Reading an antibody interface on a PqqD family protein

The antibody covers a patch of helix, strand and loop on a PqqD family protein from Azospirillum. This surface mixes hydrophobic side chains with many acidic ones. The binder is an Fv, a pair of heavy and light variable domains. Every structure and outcome here is computed, and none rests on a binding measurement.

Target sequence: MVEDRMETLTPLPHSTLLIRSDDILAAELDGETVLLKIERGAYFGLDDIGGEVWRLLETPLAAGDLYGALSGRYDADAATIESDLAPVLVEMMGEGLIRVAA

Starting antibody: VH: QVQLVQSGAEVKKPGASVKVSCKASGYTFAIYSINWVRQATGQGLEWMGGMSRSSGGSGYAQKFQGRVTMTTNTAISTAYMELSSLRSEDTAVYYCVRQLGFIISPDSGYYFDPWGQGTLVTVSS VL: QSVLTQPPSASGTPGQRVTISCSGSSSNIGSSGVSWYQQLPGTAPKLLIYSNNRRPSGVPDRFSGSKSGTSASLAIGGLQSEDEADYYCAAEDSSLNEPAVFGGGTRLTVL

Co-folded model of the target and the binder:
Amino acid sequence: MVEDRMETLTPLPHSTLLIRSDDILAAELDGETVLLKIERGAYFGLDDIGGEVWRLLETPLAAGDLYGALSGRYDADAATIESDLAPVLVEMMGEGLIRVAA
Amino acid sequence: QVQLVQSGAEVKKPGASVKVSCKASGYTFAIYSINWVRQATGQGLEWMGGMSRSSGGSGYAQKFQGRVTMTTNTAISTAYMELSSLRSEDTAVYYCVRQLGFIISPDSGYYFDPWGQGTLVTVSS
Amino acid sequence: QSVLTQPPSASGTPGQRVTISCSGSSSNIGSSGVSWYQQLPGTAPKLLIYSNNRRPSGVPDRFSGSKSGTSASLAIGGLQSEDEADYYCAAEDSSLNEPAVFGGGTRLTVL
Repeated sequence: MVEDRMETLTPLPHSTLLIRSDDILAAELDGETVLLKIERGAYFGLDDIGGEVWRLLETPLAAGDLYGALSGRYDADAATIESDLAPVLVEMMGEGLIRVAA
Repeated sequence: QVQLVQSGAEVKKPGASVKVSCKASGYTFAIYSINWVRQATGQGLEWMGGMSRSSGGSGYAQKFQGRVTMTTNTAISTAYMELSSLRSEDTAVYYCVRQLGFIISPDSGYYFDPWGQGTLVTVSS
Repeated sequence: QSVLTQPPSASGTPGQRVTISCSGSSSNIGSSGVSWYQQLPGTAPKLLIYSNNRRPSGVPDRFSGSKSGTSASLAIGGLQSEDEADYYCAAEDSSLNEPAVFGGGTRLTVL
């Protein structure tokens, strides 16, 4: 792809507001989150952590608050969660499933 | 550095059980699941079990249903695979692997990184 | 039989470009990203390519992956003697409900 998405995202400021992208249908199948981008007819399956991020973003959430919620769930400090979560956020943004609010 | 370090080689008789351990370091153990893959001598790779498409727990390849149990002890960041009723055809190197990949689509998938060093299990009478 | 089909062997001379194919179906390669693993003699497999065409850090750019429909390909450019290894493709399979089904492996010989 021309863009290739090879650039590493600059770490998101903790005040950055994250939201779900528009026009996505979601369903839970056997504990797995399945997403459909309506306009493209594209399907996406999310693993456990991707599904949890998706669910937490049912309402808009600052990045720092997202890390804090997952820190409590996985019993790890927020800095460690931020580091481990970075690839998840990059993939979900790259597929247009979540975005930074303007 | 993310590392998976496995327990040492085992020699077993047919009908016995074996339990292989896999200690993880360098990441938050609970976020990513451990899977198990085996390789008989001179043969290909065979997925045994780990996280299923459902997020709820361990899934096992049909071939191993009823003979394999995969567990974790999160407090010590360790995964275990126990295979019972061993046969000579279970002689193989057993690998633990960390499953990555968060989105399944034509452009994204699960993948395994890193792999443990492998544990040779020999079943002979 | 392996779910994904690879040629059992491939060969090339130093400096050549070699490709290794991996054939599947709509339930695996057609619907999920493909990964490739290199296994040097006597060692554990190592991730080479993920999500069809992405390289993890430390893998030389002479390794590349591609996919068309239900088939994937690994290309090795500038072939070197240390590339002599077994190569495995893998993909999730929705009909088996398995996060990885593997190809049978391709033994690459560098002549």

Antibody residues carry H: or L: for the heavy or light chain and are numbered sequentially along each chain. Target residues have no prefix. At the start, CDR-H3 runs along target residues F44 to D47 and reaches the helix bearing V88 and E91, while CDR-H1 lies near I49, Y74 and D84. Each variant is made from the best design so far and compared with it.

The first variant is H:A30D, at a CDR-H1 alanine that rests against Y74. Predicted binding is essentially unchanged, and the alanine stays. The aspartate touches the same tyrosine and finds no new partner, so the site seems to tolerate a small charged group without rewarding it.

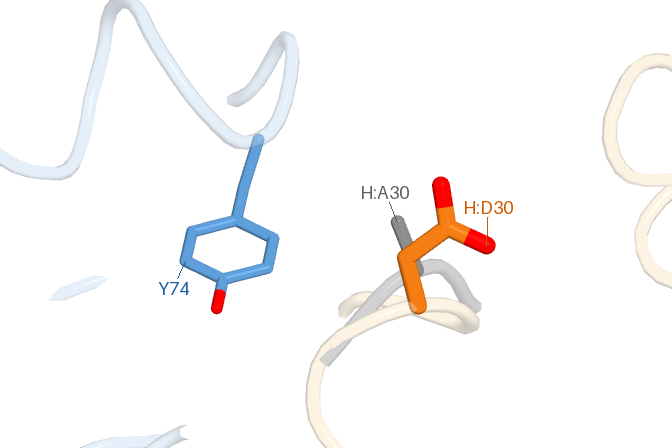
H:A30D beside Y74, with the old side chain in gray, the new one in orange and target residues in blue. These views use one predicted model apiece and draw its polar contacts as dashes; some don't hold up in repeat predictions, and the text doesn't count them.

H:F102L changes a CDR-H3 phenylalanine that packs against D47, I49, P87, V88 and E91 and shares a backbone hydrogen bond with D47. Predicted binding is reduced, and the complex cannot be modelled with confidence. Leucine is hydrophobic but branched, so the missing feature may be the flat ring.

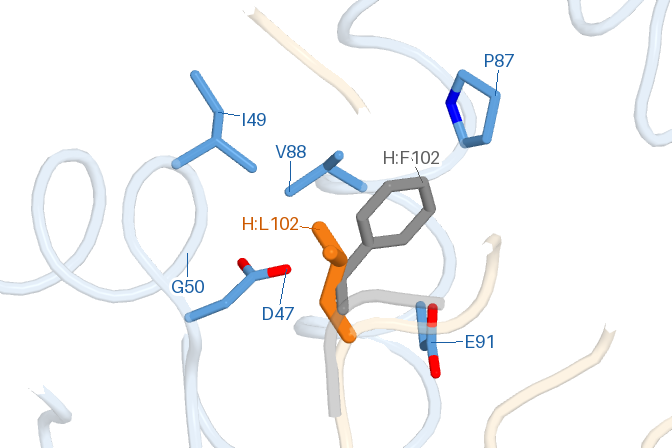
H:F102L with D47, I49, P87, V88 and E91.

Next door, H:G101K replaces a glycine that only grazes D47. This variant also has reduced predicted binding, with no reliable placement on the target. A positive charge might seem suited to an acidic surface, but the loop may need the compactness or backbone freedom of glycine.

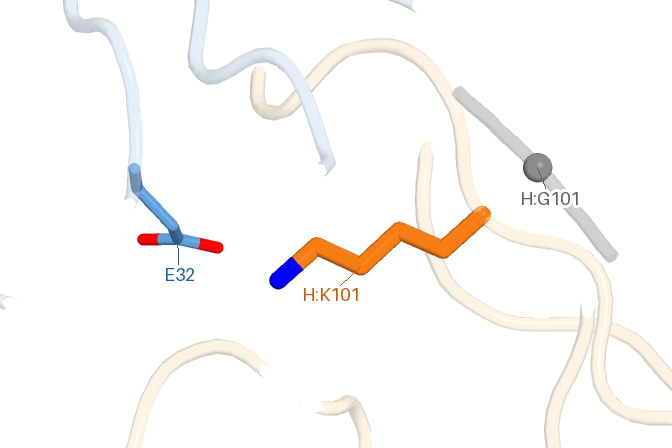
H:G101K with target residue E32.

H:F102H returns to the phenylalanine lying among D47, I49, P87, V88 and E91. Predicted binding is improved, and the mutation is carried forward. Histidine keeps the backbone bond to D47, adds a second hydrogen bond to that residue, and packs against D47, I49, L85 and V88. The antibody shifts: H:S108 gains a hydrogen bond to E91, while H:I103 leaves E95 and L97. A ring that can also donate a hydrogen bond probably suits a site where hydrophobic and acidic residues meet.

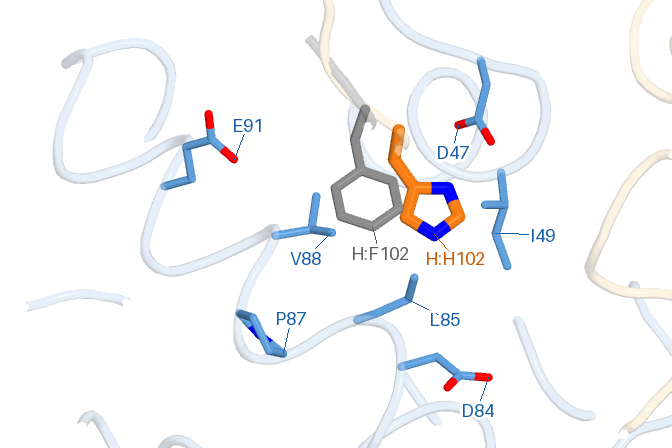
H:F102H with D47, I49, L85, V88 and E91.

Further along CDR-H3, H:S105M lengthens a serine that sits against F44. Predicted binding is greatly reduced, and no dependable pose emerges. Methionine often packs well on aromatic rings, but here it may simply lack room.

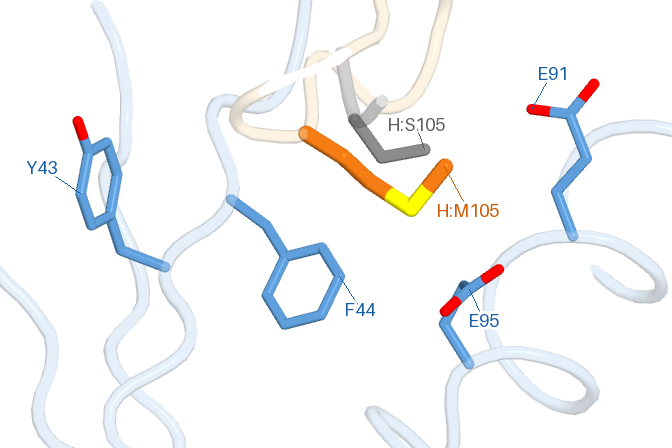
H:S105M with Y43, F44, E91 and E95.

H:S105E puts an acid in place of that same serine beside F44. Again predicted binding is sharply reduced and the pose is uncertain. Repulsion from E91 and E95 could contribute, but since neutral methionine fares badly too, greater length or loss of the hydroxyl is the simpler inference.

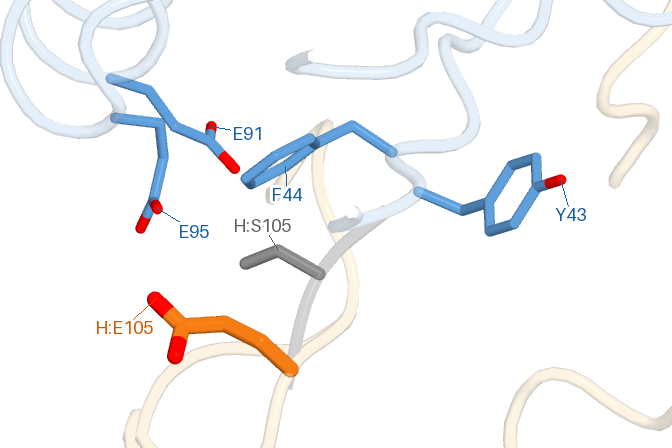
H:S105E with Y43, F44, E91 and E95.

In H:I104T, the original isoleucine packs against G45 and pairs with it through a backbone hydrogen bond. The result is improved predicted binding, so threonine joins H:H102 in the best design so far. The backbone pairing survives, and the new side chain adds a hydrogen bond to the G45 backbone. Elsewhere, H:Y110 gains a hydrogen bond to E32. Threonine keeps the strand-friendly branching of isoleucine, and its hydroxyl probably makes better use of the exposed backbone at a target glycine.

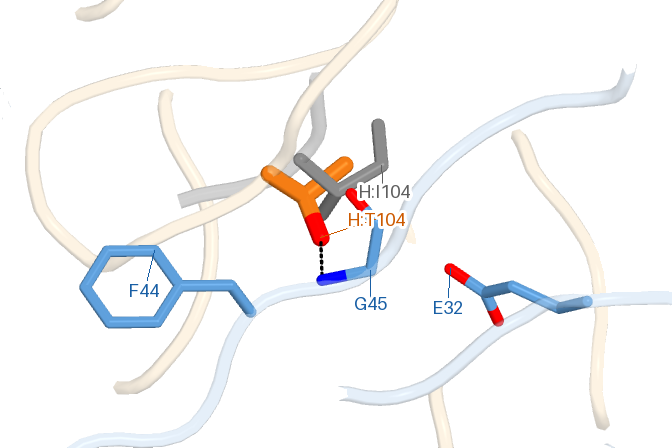
H:I104T with E32, F44 and G45.

H:H102S exchanges the histidine that bonds to D47 and packs on I49 and V88. Predicted binding is strongly reduced, and the model offers no trustworthy pose. Serine can form hydrogen bonds, but is probably too small to fill the space the ring occupies.

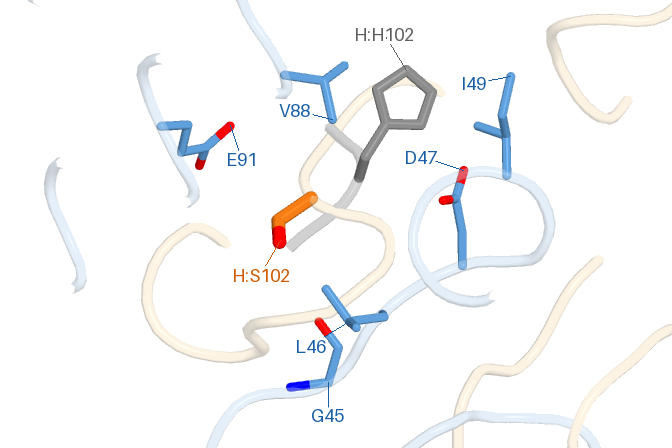
H:H102S laid onto the earlier design's pose, with D47, I49, V88 and E91.

H:I103V trims one carbon from an isoleucine touching F44, L46 and E91. Predicted binding is reduced. The antibody shifts, and valine actually touches more residues, adding M92, E95 and L97 along with a backbone hydrogen bond to E91. However, H:S108 loses its bond to E91. The smaller side chain may draw the loop into a less favorable position; a longer list of contacts need not mean a better fit.

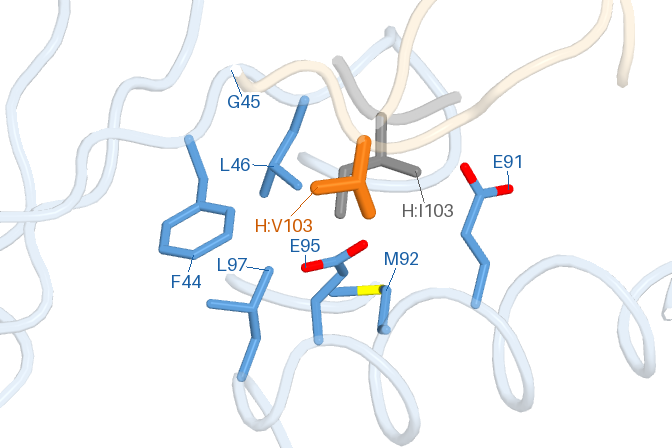
H:I103V with F44, L46, E91, M92, E95 and L97.

Back in CDR-H1, H:T28G removes a threonine side chain that hydrogen bonds to D84. Here too, predicted binding is reduced. Glycine still reaches D84 through its backbone, but the more distant bonds from H:Y110 to E32 and from L:N97 to D30 disappear. Added flexibility may let the antibody settle differently across the site.

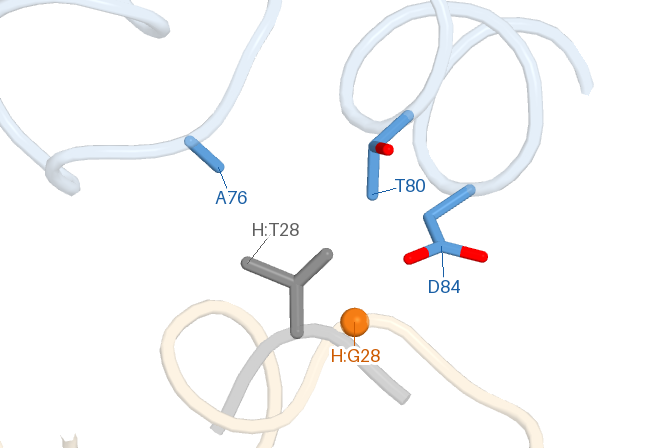
H:T28G with A76, T80 and D84.

H:H102L tests leucine in place of the histidine that contacts D47, I49 and V88. Predicted binding is greatly reduced, with no convincing model of the complex. Leucine has neither a ring nor a side-chain hydrogen bond donor, and the outcome agrees with its earlier showing against phenylalanine.

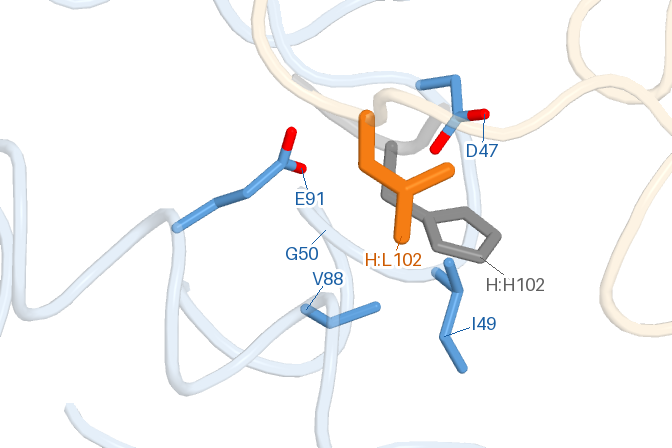
H:H102L with D47, I49, V88 and E91.

H:Y110S alters a CDR-H3 tyrosine that packs against D47 and hydrogen bonds to both E32 and the D47 backbone. The variant has much reduced predicted binding. Serine makes no lasting contact, the antibody moves, and the side-chain bonds from H:T104 to G45 and H:S108 to E91 are lost. A hydroxyl on so short a side chain apparently cannot reach the partners of tyrosine.

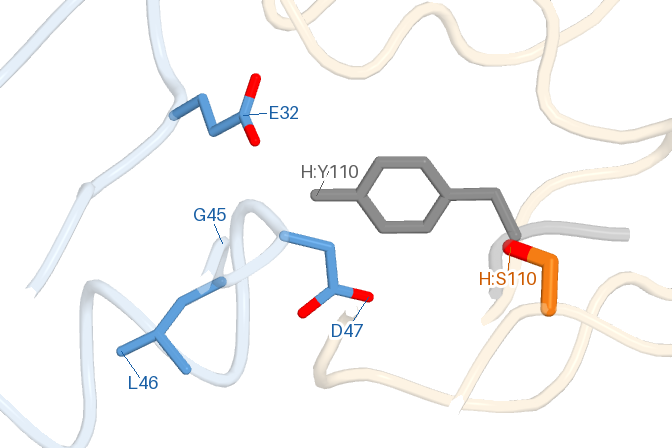
H:Y110S with E32, G45, L46 and D47.

H:A30W brings a large ring to the alanine position against Y74. Predicted binding is reduced. Tryptophan does pack more widely, on I49, Y74, A76 and I81, but the hydrogen bonds from H:S108 to E91, H:Y110 to E32 and L:N97 to D30 all go. Since the smaller aspartate is tolerated, bulk is the likely problem, with local packing bought at the expense of the rest of the interface.

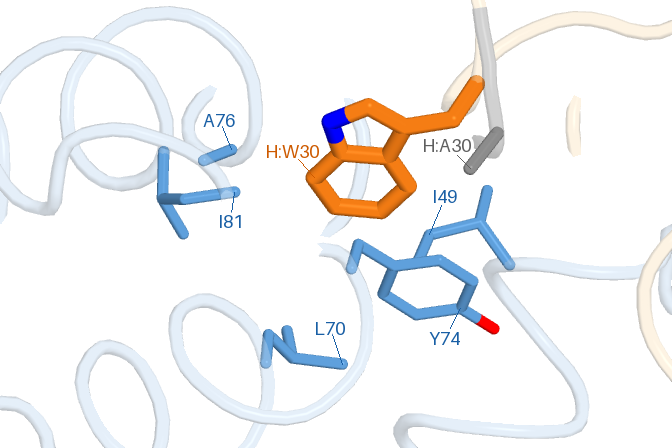
H:A30W with I49, Y74, A76 and I81.

With H:Y110L, the tyrosine linking E32 and D47 becomes a purely hydrophobic residue. Predicted binding is heavily reduced. Like serine, leucine has no stable contact with the target, and the shifted antibody loses the same bonds from H:T104 and H:S108. Together the two variants suggest that this position needs the reach of the ring with a hydroxyl at its tip.

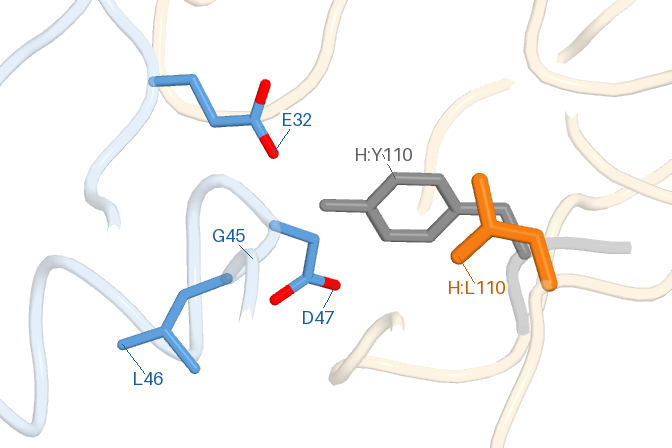
H:Y110L with E32, G45, L46 and D47.

In CDR-H2, H:S58G removes the side chain of a serine that just brushes D30. Predicted binding is improved, and the glycine is kept alongside H:H102 and H:T104. It remains at the fringe of D30, while H:R53 in the same loop gains packing against Y74. Glycine may let the loop settle more comfortably, though the contacts do little to explain the gain.

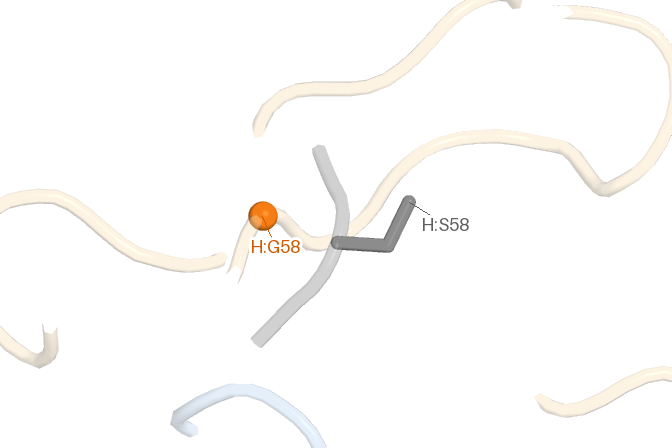
H:S58G, with no target residue close enough to be drawn.

The adjacent mutation H:G59N adds a side chain to a glycine that hardly contacts D30. It leaves predicted binding about unchanged and is not adopted. Asparagine does pack against D30, but this peripheral contact seems to be worth little.

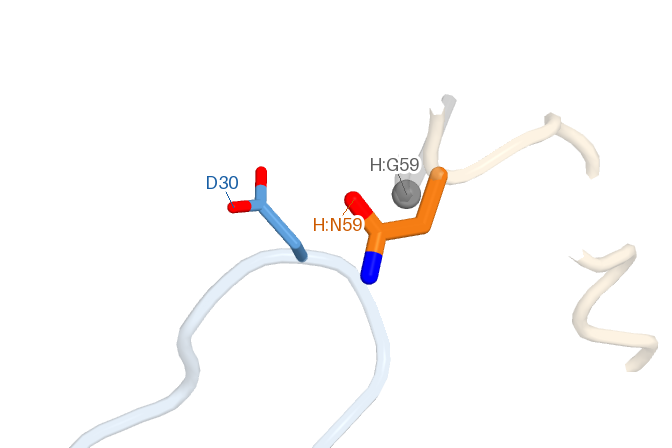
H:G59N with target residue D30.

On the light chain, L:S94D changes a CDR-L3 serine that lies against Y43. Predicted binding is reduced. Aspartate holds no consistent contact with the target, and H:Y110 loses its packing on E32. A carboxylate is costly to shield from water and may be unwelcome near this acidic surface.

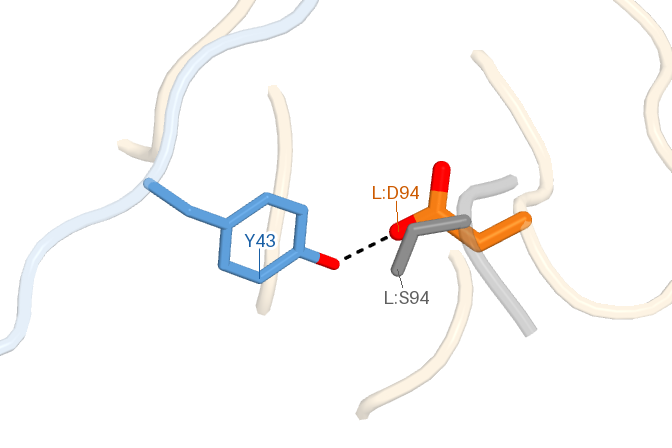
L:S94D with target residue Y43.

H:H102S is tried again, now with H:G58 present, at the histidine still contacting D47, I49 and V88. As before, predicted binding is greatly reduced and the pose cannot be trusted. The change in CDR-H2 evidently does not make up for the missing ring.

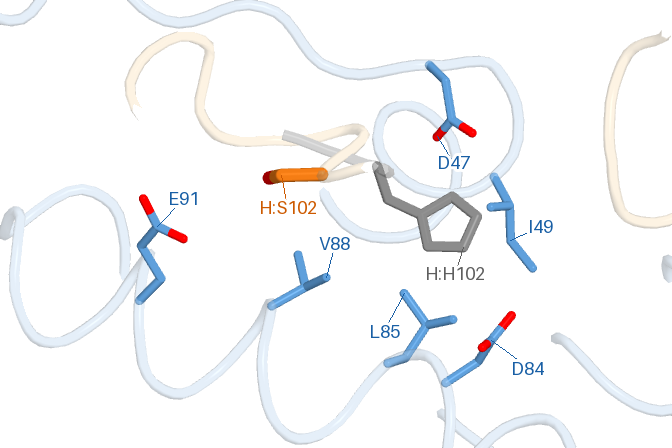
H:H102S laid onto the earlier design's pose, with D47, I49, L85, V88 and E91.

The best design overall is H:S58G + H:F102H + H:I104T. Its predicted binding is greatly improved over the start, and its interface is modelled with confidence.

Final antibody: VH: QVQLVQSGAEVKKPGASVKVSCKASGYTFAIYSINWVRQATGQGLEWMGGMSRSSGGGGYAQKFQGRVTMTTNTAISTAYMELSSLRSEDTAVYYCVRQLGHITSPDSGYYFDPWGQGTLVTVSS VL: QSVLTQPPSASGTPGQRVTISCSGSSSNIGSSGVSWYQQLPGTAPKLLIYSNNRRPSGVPDRFSGSKSGTSASLAIGGLQSEDEADYYCAAEDSSLNEPAVFGGGTRLTVL

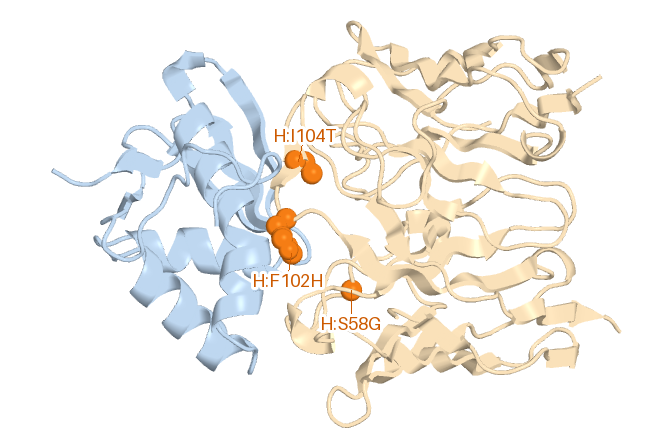
The whole final complex, with the target in pale blue, the antibody in pale orange and side chains that differ from the start as orange spheres.

For this target, the predictions favor a CDR-H3 that pairs its backbone with G45 and D47 and reinforces that pairing through side chains. H:102 needs a flat ring against I49 and V88, preferably histidine, which also bonds to D47. H:104 does better with threonine than isoleucine, bonding to the G45 backbone. H:110 needs tyrosine to bridge E32 and the backbone of L46 and D47. Isoleucine is favored over valine at H:103, against L46, V88 and E91, and small residues fit best among those tried: glycine at H:101 and serine at H:105, where it touches F44 and bonds to E91.

Around this core, the predictions favor glycine at H:58, threonine at H:28, a small residue at H:30 and neutral serine at L:94. The bonds from H:S108 to E91 and L:N97 to D30 appear worth preserving, since their loss repeatedly accompanies reduced predicted binding. The changes to avoid are removing the rings at H:102 or H:110, placing long side chains at H:101 or H:105, adding an acid at L:94, and adding bulk that gains local contacts while disturbing hydrogen bonds elsewhere.